Mutations in a minibinder against 2'-5' RNA ligase

A leucine on a surface helix, with a glutamate next to it, marks this site on 2'-5' RNA ligase, where nonpolar and acidic side chains lie close together. The binder is a 68-residue miniprotein made of several strands and a helix. Every structure and every verdict on binding here comes from computation, not measurement.

Target sequence: MRPQDLANFIGKEIVATEKRDGENNTLYPDRIHARSVDGRHHPSRDWLKNWWSKFRHEIPEGHRICGEGLWARHSIAYHLGKDGMFFEGFSMWDDRNRCLSWDETMLYFELLGIKSVPVLYRGIFDEDVIKKLYDPKRDYEKSEGYVIRLAEGFHYSKFQQSVCKYVRKDHVQTKDHWMHSEIVPNI

Starting binder: MKSISSSDKILFGFERDDRLYFVVRTESGEIFVVLRDEDGDEEVVAEITIAEAYALFKSVKVVYKGFN

Folding the sequences together gives this model.
């Protein structure tokens, strides 16, 4: 994180969430988009398609929901089998390409039965608090890092000044490895 | 329904015309608007859809949120 990346947060309410280590997915009313280099069928997405199909008609026209698909293990192993939930949402966007406020997003997630990424902090931006959200001795093997966003809504054109992420040192994205090797579910 | 049950999820509360309302979701997924009077008695005044709940949230003075 660079100092200029934090300037727009000063004096504003923010939400800090755990950065989950999975596959980025976007849910539309009529399709799912994964941020992979190909669109081929992968068994890791079968659960997601079945789950999404139950509520997809309640996603408003032109809206999308962004979150992390957690079925396939990447670098960090999770134990999600107790709840059987392998998607965690972190944003929702309207038909004017505005990110909904955190409150609006959490309301929609409650209404649709979507689990959010873990919230680490919500409040007025405080650099001292933010510095303590990740402790390498405590967190290195259990967390990729965190994401900070404005609690208020913002247009996509303001994304770079409205969202900031920290990724742990030496984290390696394992997307190609899990896609080309046997899938190990996070159960 | 006379009052919000312990198993209902309060999504949010709002004020309108000096009255306090709550939007609640039952275990079966029904969404109700509940009016609370001065004595704490509650009356279901509407059943609404997900789209209507969201539209309501955006349009009213929210005074309570049942989510973080």
């Amino acid at each position: 994180m660079r100092p200029q990346d934090l300037a727009n947060f000063i004096g504003k309410e923010i939400v800090a969430t755990e950065k989950r280590d999975g596959e980025n997915n976007t849910l539309y009313p009529d399709r799912i988009h994964a941020r992979s280099v190909d669109g081929r069928h992968h068994p890791s997405r079968d659960w997601l398609k079945n789950w999404w199909s139950k509520f997809r008609h309640e996603i408003p026209e032109g809206h999308r929901i962004c979150g992390e698909g957690l079925w396939a293990r990447h670098s960090i192993a999770y134990h999600l089998g107790k709840d059987g939930m392998f998607f965690e949402g972190f944003s929702m966007w309207d038909d004017r390409n505005r990110c909904l406020s955190w409150d609006e997003t959490m309301l929609y997630f409650e209404l649709l039965g979507i689990k959010s990424v873990p919230v680490l902090y919500r409040g007025i931006f405080d650099e001292d608090v933010i510095k303590k959200l990740y402790d390498p001795k405590r967190d290195y093997e259990k967390s990729e890092g965190y994401v900070i966003r404005l609690a208020e809504g913002f247009h996509y054109s303001k994304f770079q000044q409205s969202v900031c992420k920290y990724v742990r040192k030496d984290h390696v994205q394992t997307k190609d490895h899990w896609m080309h090797s046997e899938i190990v579910p996070n159960i | 329904m006379k009052s919000i049950s312990s198993s209902d999820k309060i999504l949010f509360g709002f004020e309108r015309d000096d009255r306090l309302y709550f939007v609640v979701r039952t275990e079966s997924g029904e969404i109700f608007v509940v009016l609370r009077d001065e004595d704490g008695d509650e009356e279901v005044v509407a059943e609404i859809t997900i789209a209507e709940a969201y539209a309501l949230f955006k349009s009213v003075k929210v005074v309570y949120k049942g989510f973080n």

That leucine is the target's L111, and it shares a helix with D103, E104, M106, L107, Y108 and E110. At the start, the binder's helix presents I50, A53, Y54 and F57 to the site, its strands supply K9, L11, F12, R25, I31 and K65, and its tail adds F67 and N68. Each candidate is made by mutating the baseline, the best binder so far, and is compared with it.

1. Should I50Y be considered a gain-of-binding variant? No, it is predicted to lose binding. In the binder's helix, I50 rests against target E58, Y108 and L111. Tyrosine keeps target E58 and L111 but exchanges Y108 for L112. In this setting, the reach of the longer ring may not repay the contact it gives up. The starting design remains the baseline.

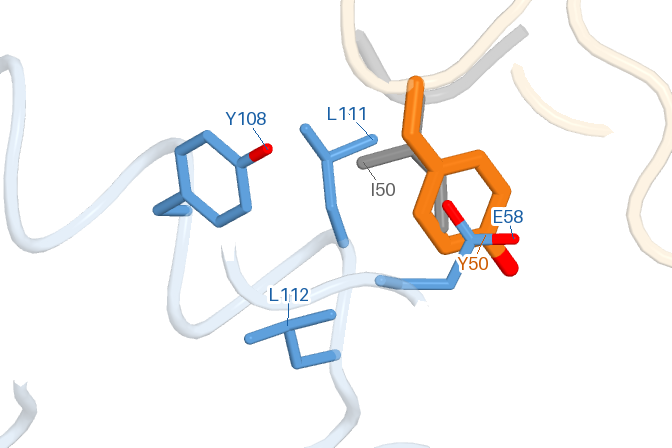
Binder mutation I50Y is shown with the old side chain in gray, the new one in orange, and target E58, Y108, L111 and L112 in blue. Throughout, dashed lines are the polar contacts of just the one model drawn; the text counts only contacts that most of the models share.

2. Does the A51F variant bind the target less or more avidly than the baseline? More avidly, by prediction. The small alanine in the binder's helix only grazes target Y108, whereas phenylalanine lies against target E58 and P60. Aromatic rings pack well on proline, and covering this extra surface probably explains the gain. A51F is carried forward.

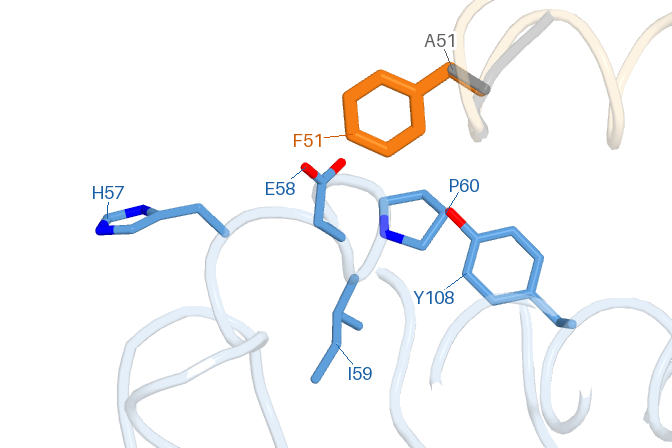
Binder mutation A51F is shown with target H57, E58, I59, P60 and Y108.

3. Briefly, what do E15Y, F22Y and F51E do to binding? They are predicted to impair it. Binder strand positions 15 and 22 make no lasting contact with the target before or after. Glutamate at 51 gives up the ring's packing on target E58 and P60 and brings a negative charge toward an acidic surface. Nearby contacts shift too: binder Y54 gains a hydrogen bond to target E104 but leaves target L100, and binder I50 leaves target Y108. Losing the ring is a plausible cause, though it is not tested alone. The baseline stands.

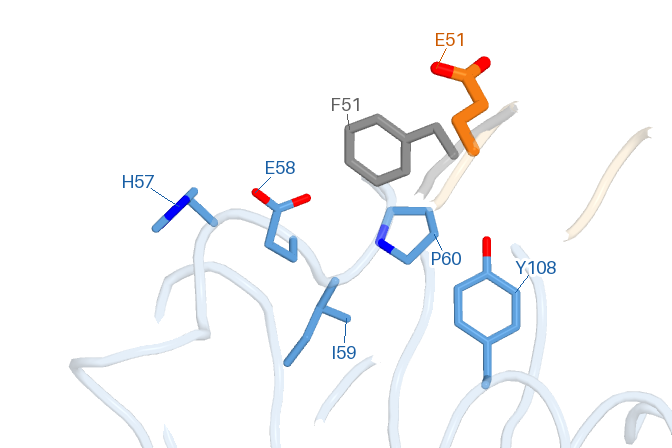
Binder mutation F51E appears beside target H57, E58, I59, P60 and Y108.

4. Should K9E count as a gain-of-binding variant? No, it loses binding in the model. K9, on the binder's first strand, lies against target E110. Glutamate still touches that residue but places two negative charges close together, so repulsion is the likely cost. The binder keeps K9.

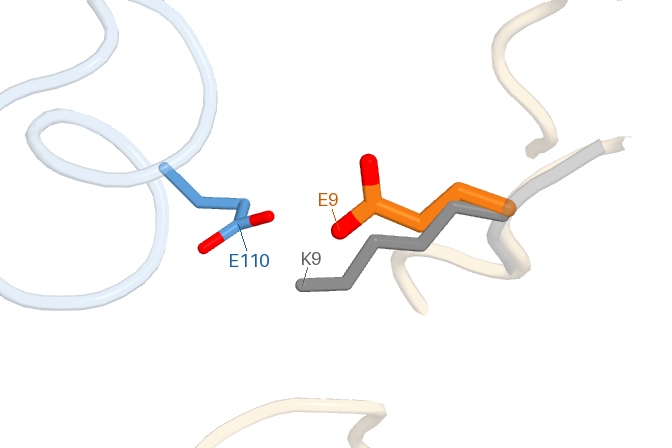
Binder mutation K9E is drawn next to target E110.

5. Would a candidate with R25L, I50Y and F67I bind less or more avidly than the baseline? Far less avidly, according to the prediction. In the baseline, binder R25 touches target L111 and hydrogen-bonds to its backbone, binder I50 meets target E58, Y108 and L111, and binder F67 covers target D103, M106 and L107. The candidate cannot be placed reliably on the target, so there are no new contacts to interpret. A leucine side chain cannot form arginine's hydrogen bond, but the blame cannot be divided. All three mutations are dropped.

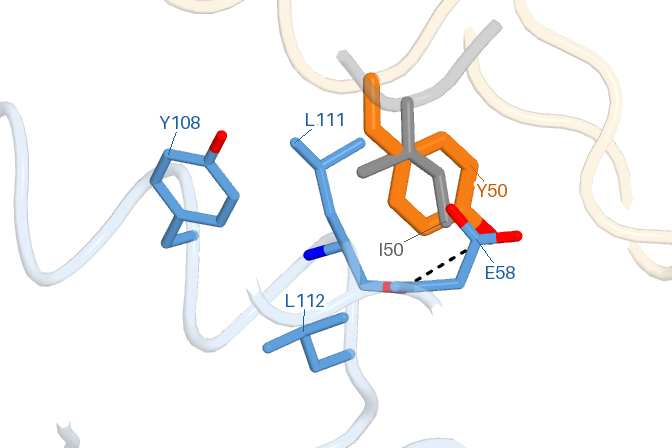
Binder mutation I50Y is shown with target E58, Y108, L111 and L112.

6. In short, how do R25F, K65H and F67I affect binding? They impair predicted binding. Phenylalanine at binder position 25 leans on target E110 and L111 without the backbone hydrogen bond. Histidine at 65, on the binder's last strand, hardly reaches target D103, where lysine makes a salt bridge. Isoleucine at 67 keeps target M106 and L107 but trades D103 for E110, and binder N68 loses its backbone hydrogen bond to target W102. The lost polar links may together outweigh the new packing. The baseline is unchanged.

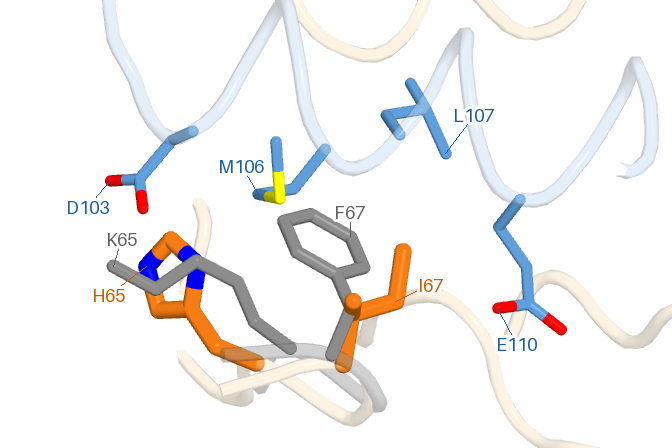
Binder mutations F67I and K65H are shown with target D103, M106, L107 and E110.

7. Do F51V, K65N and F67L make a gain-of-binding variant? No, the candidate is computed to lose binding. Valine at binder position 51 no longer reaches target E58 or P60. Asparagine at 65 replaces the salt bridge to target D103 with a hydrogen bond, and leucine at 67 touches target L107 and E110 but leaves D103 and M106. Binder N68 swaps its bond to target W102 for one to target R122. Smaller side chains and a missing charge could each contribute, and none of the mutations is kept.

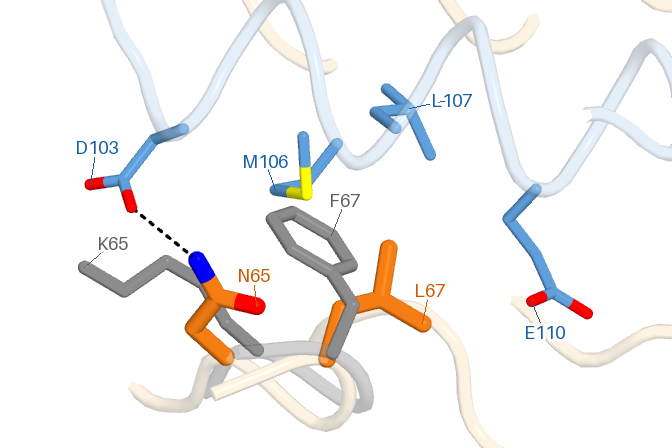
Binder mutations F67L and K65N appear with target D103, M106, L107 and E110.

8. Is binding less or more avid with F12W and Y54I? It is predicted to be much less avid. Either ring at binder strand position 12 contacts target L107. In the baseline's helix, Y54 hydrogen-bonds to target H63 and lies against target L100 and Y108, while isoleucine meets target L107, Y108 and L111 instead. Binder I50 also loses target Y108, and binder F51 loses target E58, although binder K58 gains a salt bridge to target E104. This suggests that the helix sits less well without its tyrosine, but the tryptophan may share the blame. Neither mutation is retained.

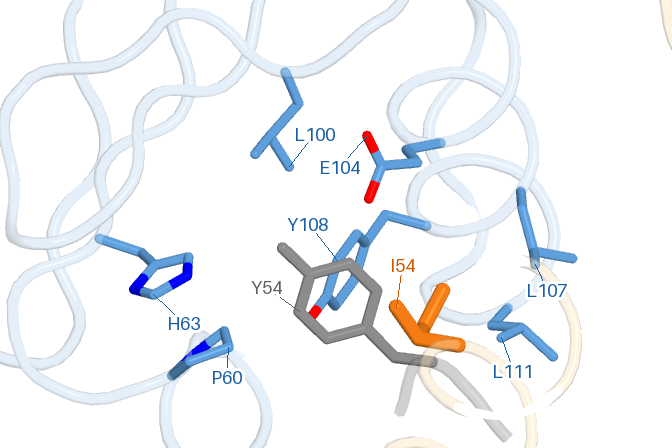
Binder mutation Y54I is drawn among target P60, H63, L100, E104, L107, Y108 and L111.

9. Briefly, what happens to binding with R25K, F32Y and I50Y? It improves in the prediction. Lysine at binder position 25 hydrogen-bonds to the backbone of both target E110 and L111, where the baseline's arginine bonds only to L111. Binder strand position 32 has no stable contact either way. Binder Y50 again exchanges target Y108 for L112, while binder L11 gains target E110 and L111 and binder F51 loses target E58. Since I50Y alone is unfavorable in the first candidate, its value may depend on its company, including F51, or the other mutations may offset its cost. All three enter the baseline.

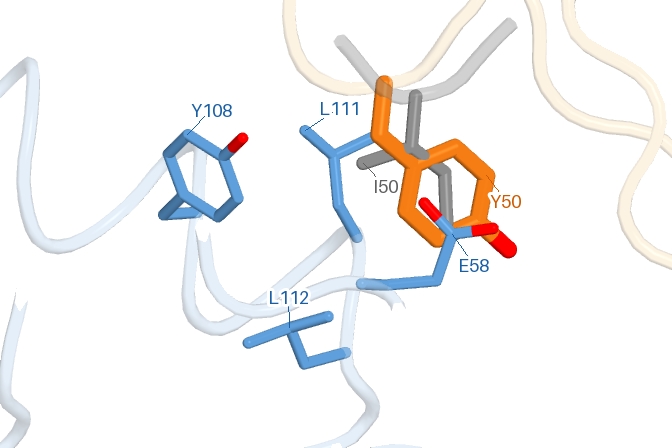
Binder mutation I50Y is drawn beside target E58, Y108, L111 and L112.

10. Should N68L be considered a gain-of-binding variant? Yes, it is predicted to gain binding. The binder's last residue gives up a backbone hydrogen bond to target W102 and settles against target M106. Binder F67 adds target E110, and binder K65 is no longer near the like charge of target R122, though binder L11 loses target L111. Leucine against methionine is a good nonpolar match, plausibly worth more than a hydrogen bond at a chain end where water competes. N68L is carried forward.

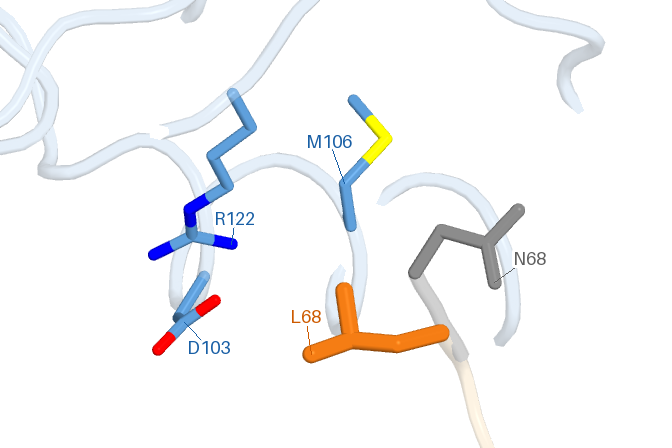
Binder mutation N68L is shown with target D103, M106 and R122.

11. Does a candidate with K2D and I31V bind less or more avidly than the baseline? More avidly, as modelled. Binder position 2 lies in a loop and makes no persistent target contact with either charge. On the binder's third strand, the shorter valine only brushes target L111, while binder L11 regains its contact with that leucine. These small shifts do not clearly explain the gain. Both mutations join the baseline.

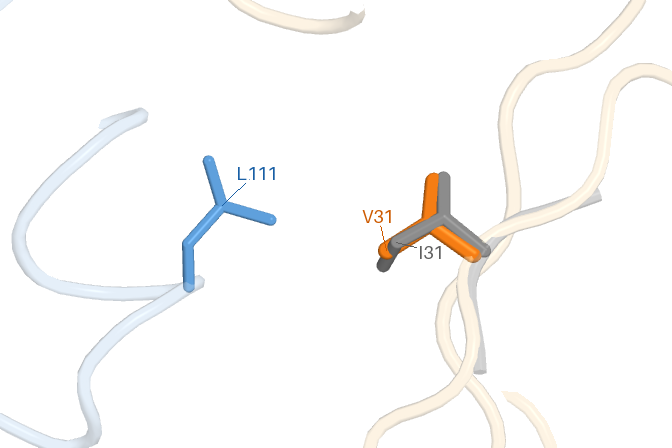
Binder mutation I31V appears next to target L111.

12. What does K58Y do to binding? It is predicted to impair it severely. K58, in the binder's helix, lies along target E104, which tyrosine scarcely touches. A flexible, positive side chain probably suits this acidic neighbor better than a rigid ring does, although that contact alone hardly accounts for so large a loss. The binder keeps K58.

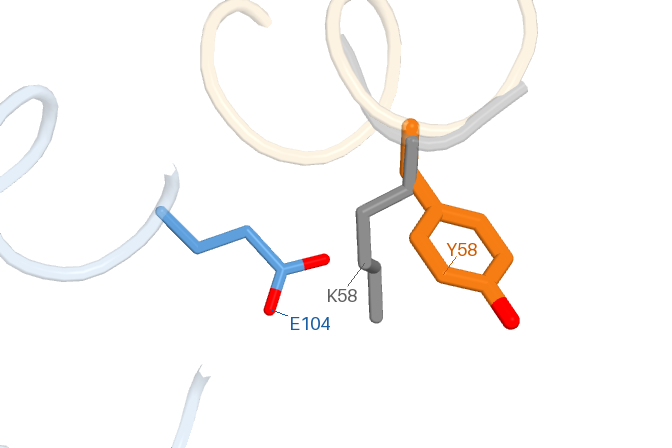
Binder mutation K58Y is drawn beside target E104.

13. Is Y50H a gain-of-binding variant? No, its computed binding falls sharply. Histidine keeps target E58 and L111 but misses L112, and binder K25 stops packing against target L111. The smaller, more polar ring is probably a poor partner for these leucines. Reach is unlikely to be the whole story, since isoleucine serves in earlier baselines without touching target L112. Binder Y50 stays.

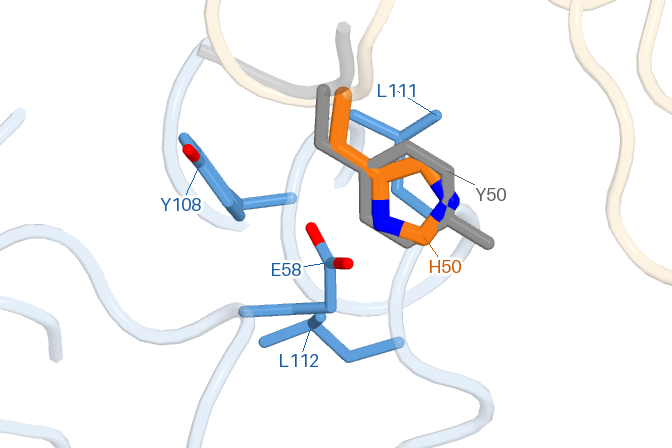
Binder mutation Y50H is shown with target E58, Y108, L111 and L112.

14. Do E42D, Y50P and Y54F make binding less or more avid? Far less avid, by prediction. Binder strand position 42 has no regular contact before or after, and phenylalanine at 54 keeps tyrosine's contacts with target L100, E104 and Y108. Proline at 50 retains target E58 and L111 but loses L112. Elsewhere, binder F57 leaves target D103 and binder F67 leaves target E110, while binder A53 and L68 pick up target L111 and D103, respectively. Proline covers little surface and can distort a helix, making it the leading suspect, though it is not isolated. The baseline stands.

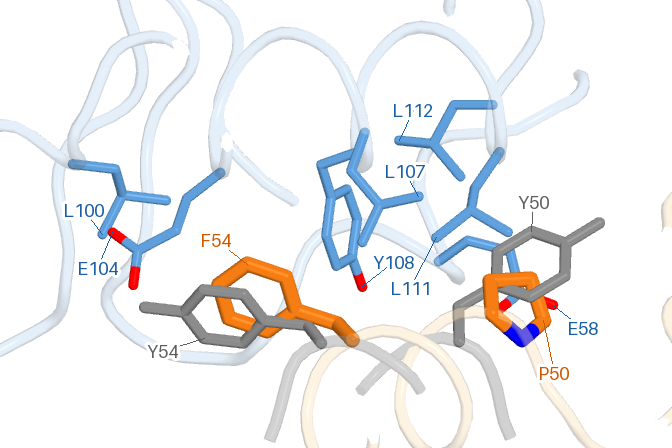
Binder mutations Y54F and Y50P appear among target E58, L100, E104, L107, Y108, L111 and L112.

15. Briefly, how does binding respond to K25R, Y50P and L68N? It is predicted to be greatly impaired. Arginine at binder position 25 preserves lysine's backbone bonds to target E110 and L111. Asparagine at 68 returns from target M106 to the backbone bond with target W102, undoing a favorable mutation, and proline at 50 again misses target L112. Binder V31 and A53 gain target L111, but binder K9 and F67 lose target E110. The proline and the loss of the terminal leucine probably both matter. None of these mutations is kept.

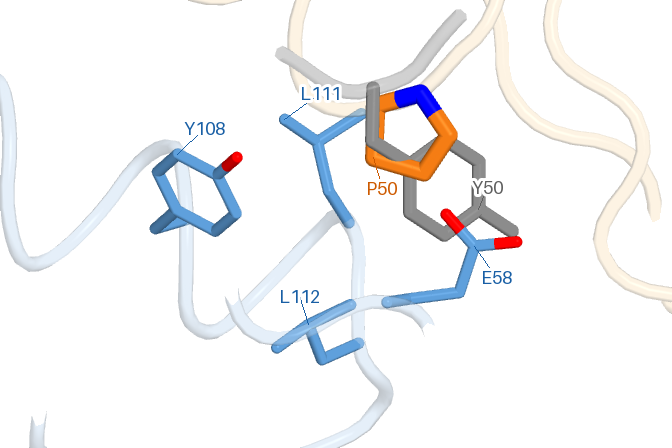
Binder mutation Y50P is drawn with target E58, Y108, L111 and L112.

The best design is candidate 11, which carries K2D, R25K, I31V, F32Y, I50Y, A51F and N68L. It is predicted to bind far better than the starting design, and its interface is modelled with confidence.

Final binder: MDSISSSDKILFGFERDDRLYFVVKTESGEVYVVLRDEDGDEEVVAEITYFEAYALFKSVKVVYKGFL

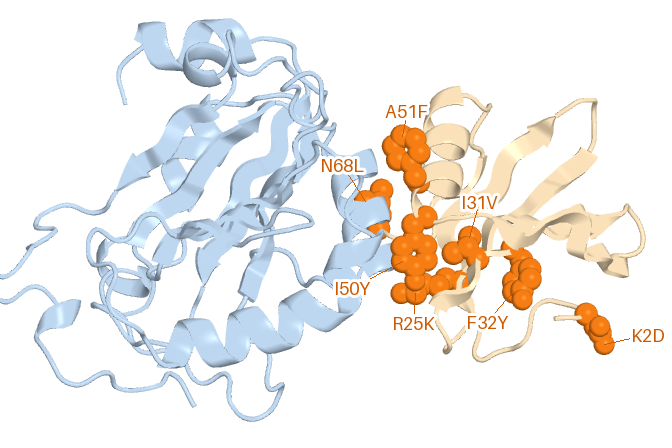
The whole final complex is shown with the target in pale blue, the binder in pale orange, and the side chains that differ from the start as orange spheres.

The predictions favor a binder that covers the target's M106, L107, Y108 and L111 with nonpolar and aromatic side chains. Binder L11, F12, F57 and F67 surround target L107, and binder Y54 spans target L100, E104 and Y108. The clearest gains, each from a single mutation, extend this patch at its edges: phenylalanine at binder position 51 against target P60, and leucine at 68 against target M106. Binder position 50 appears to need a sizable, mostly nonpolar side chain against target L111, with isoleucine preferred in the starting design and tyrosine succeeding only alongside other mutations.

Around that patch, the predictions favor positive side chains: binder K9 by target E110, binder K58 by target E104, binder K65 paired with target D103, and lysine or arginine at binder position 25 to bond with the backbone of target E110 and L111. In the binder, they argue against glutamate at 9, histidine at 50 and tyrosine at 58. Less directly, because the evidence comes from combined mutations, they also disfavor proline at 50, removing the positive charge at 25 or 65, and replacing the rings at 51, 54 and 67 with smaller side chains.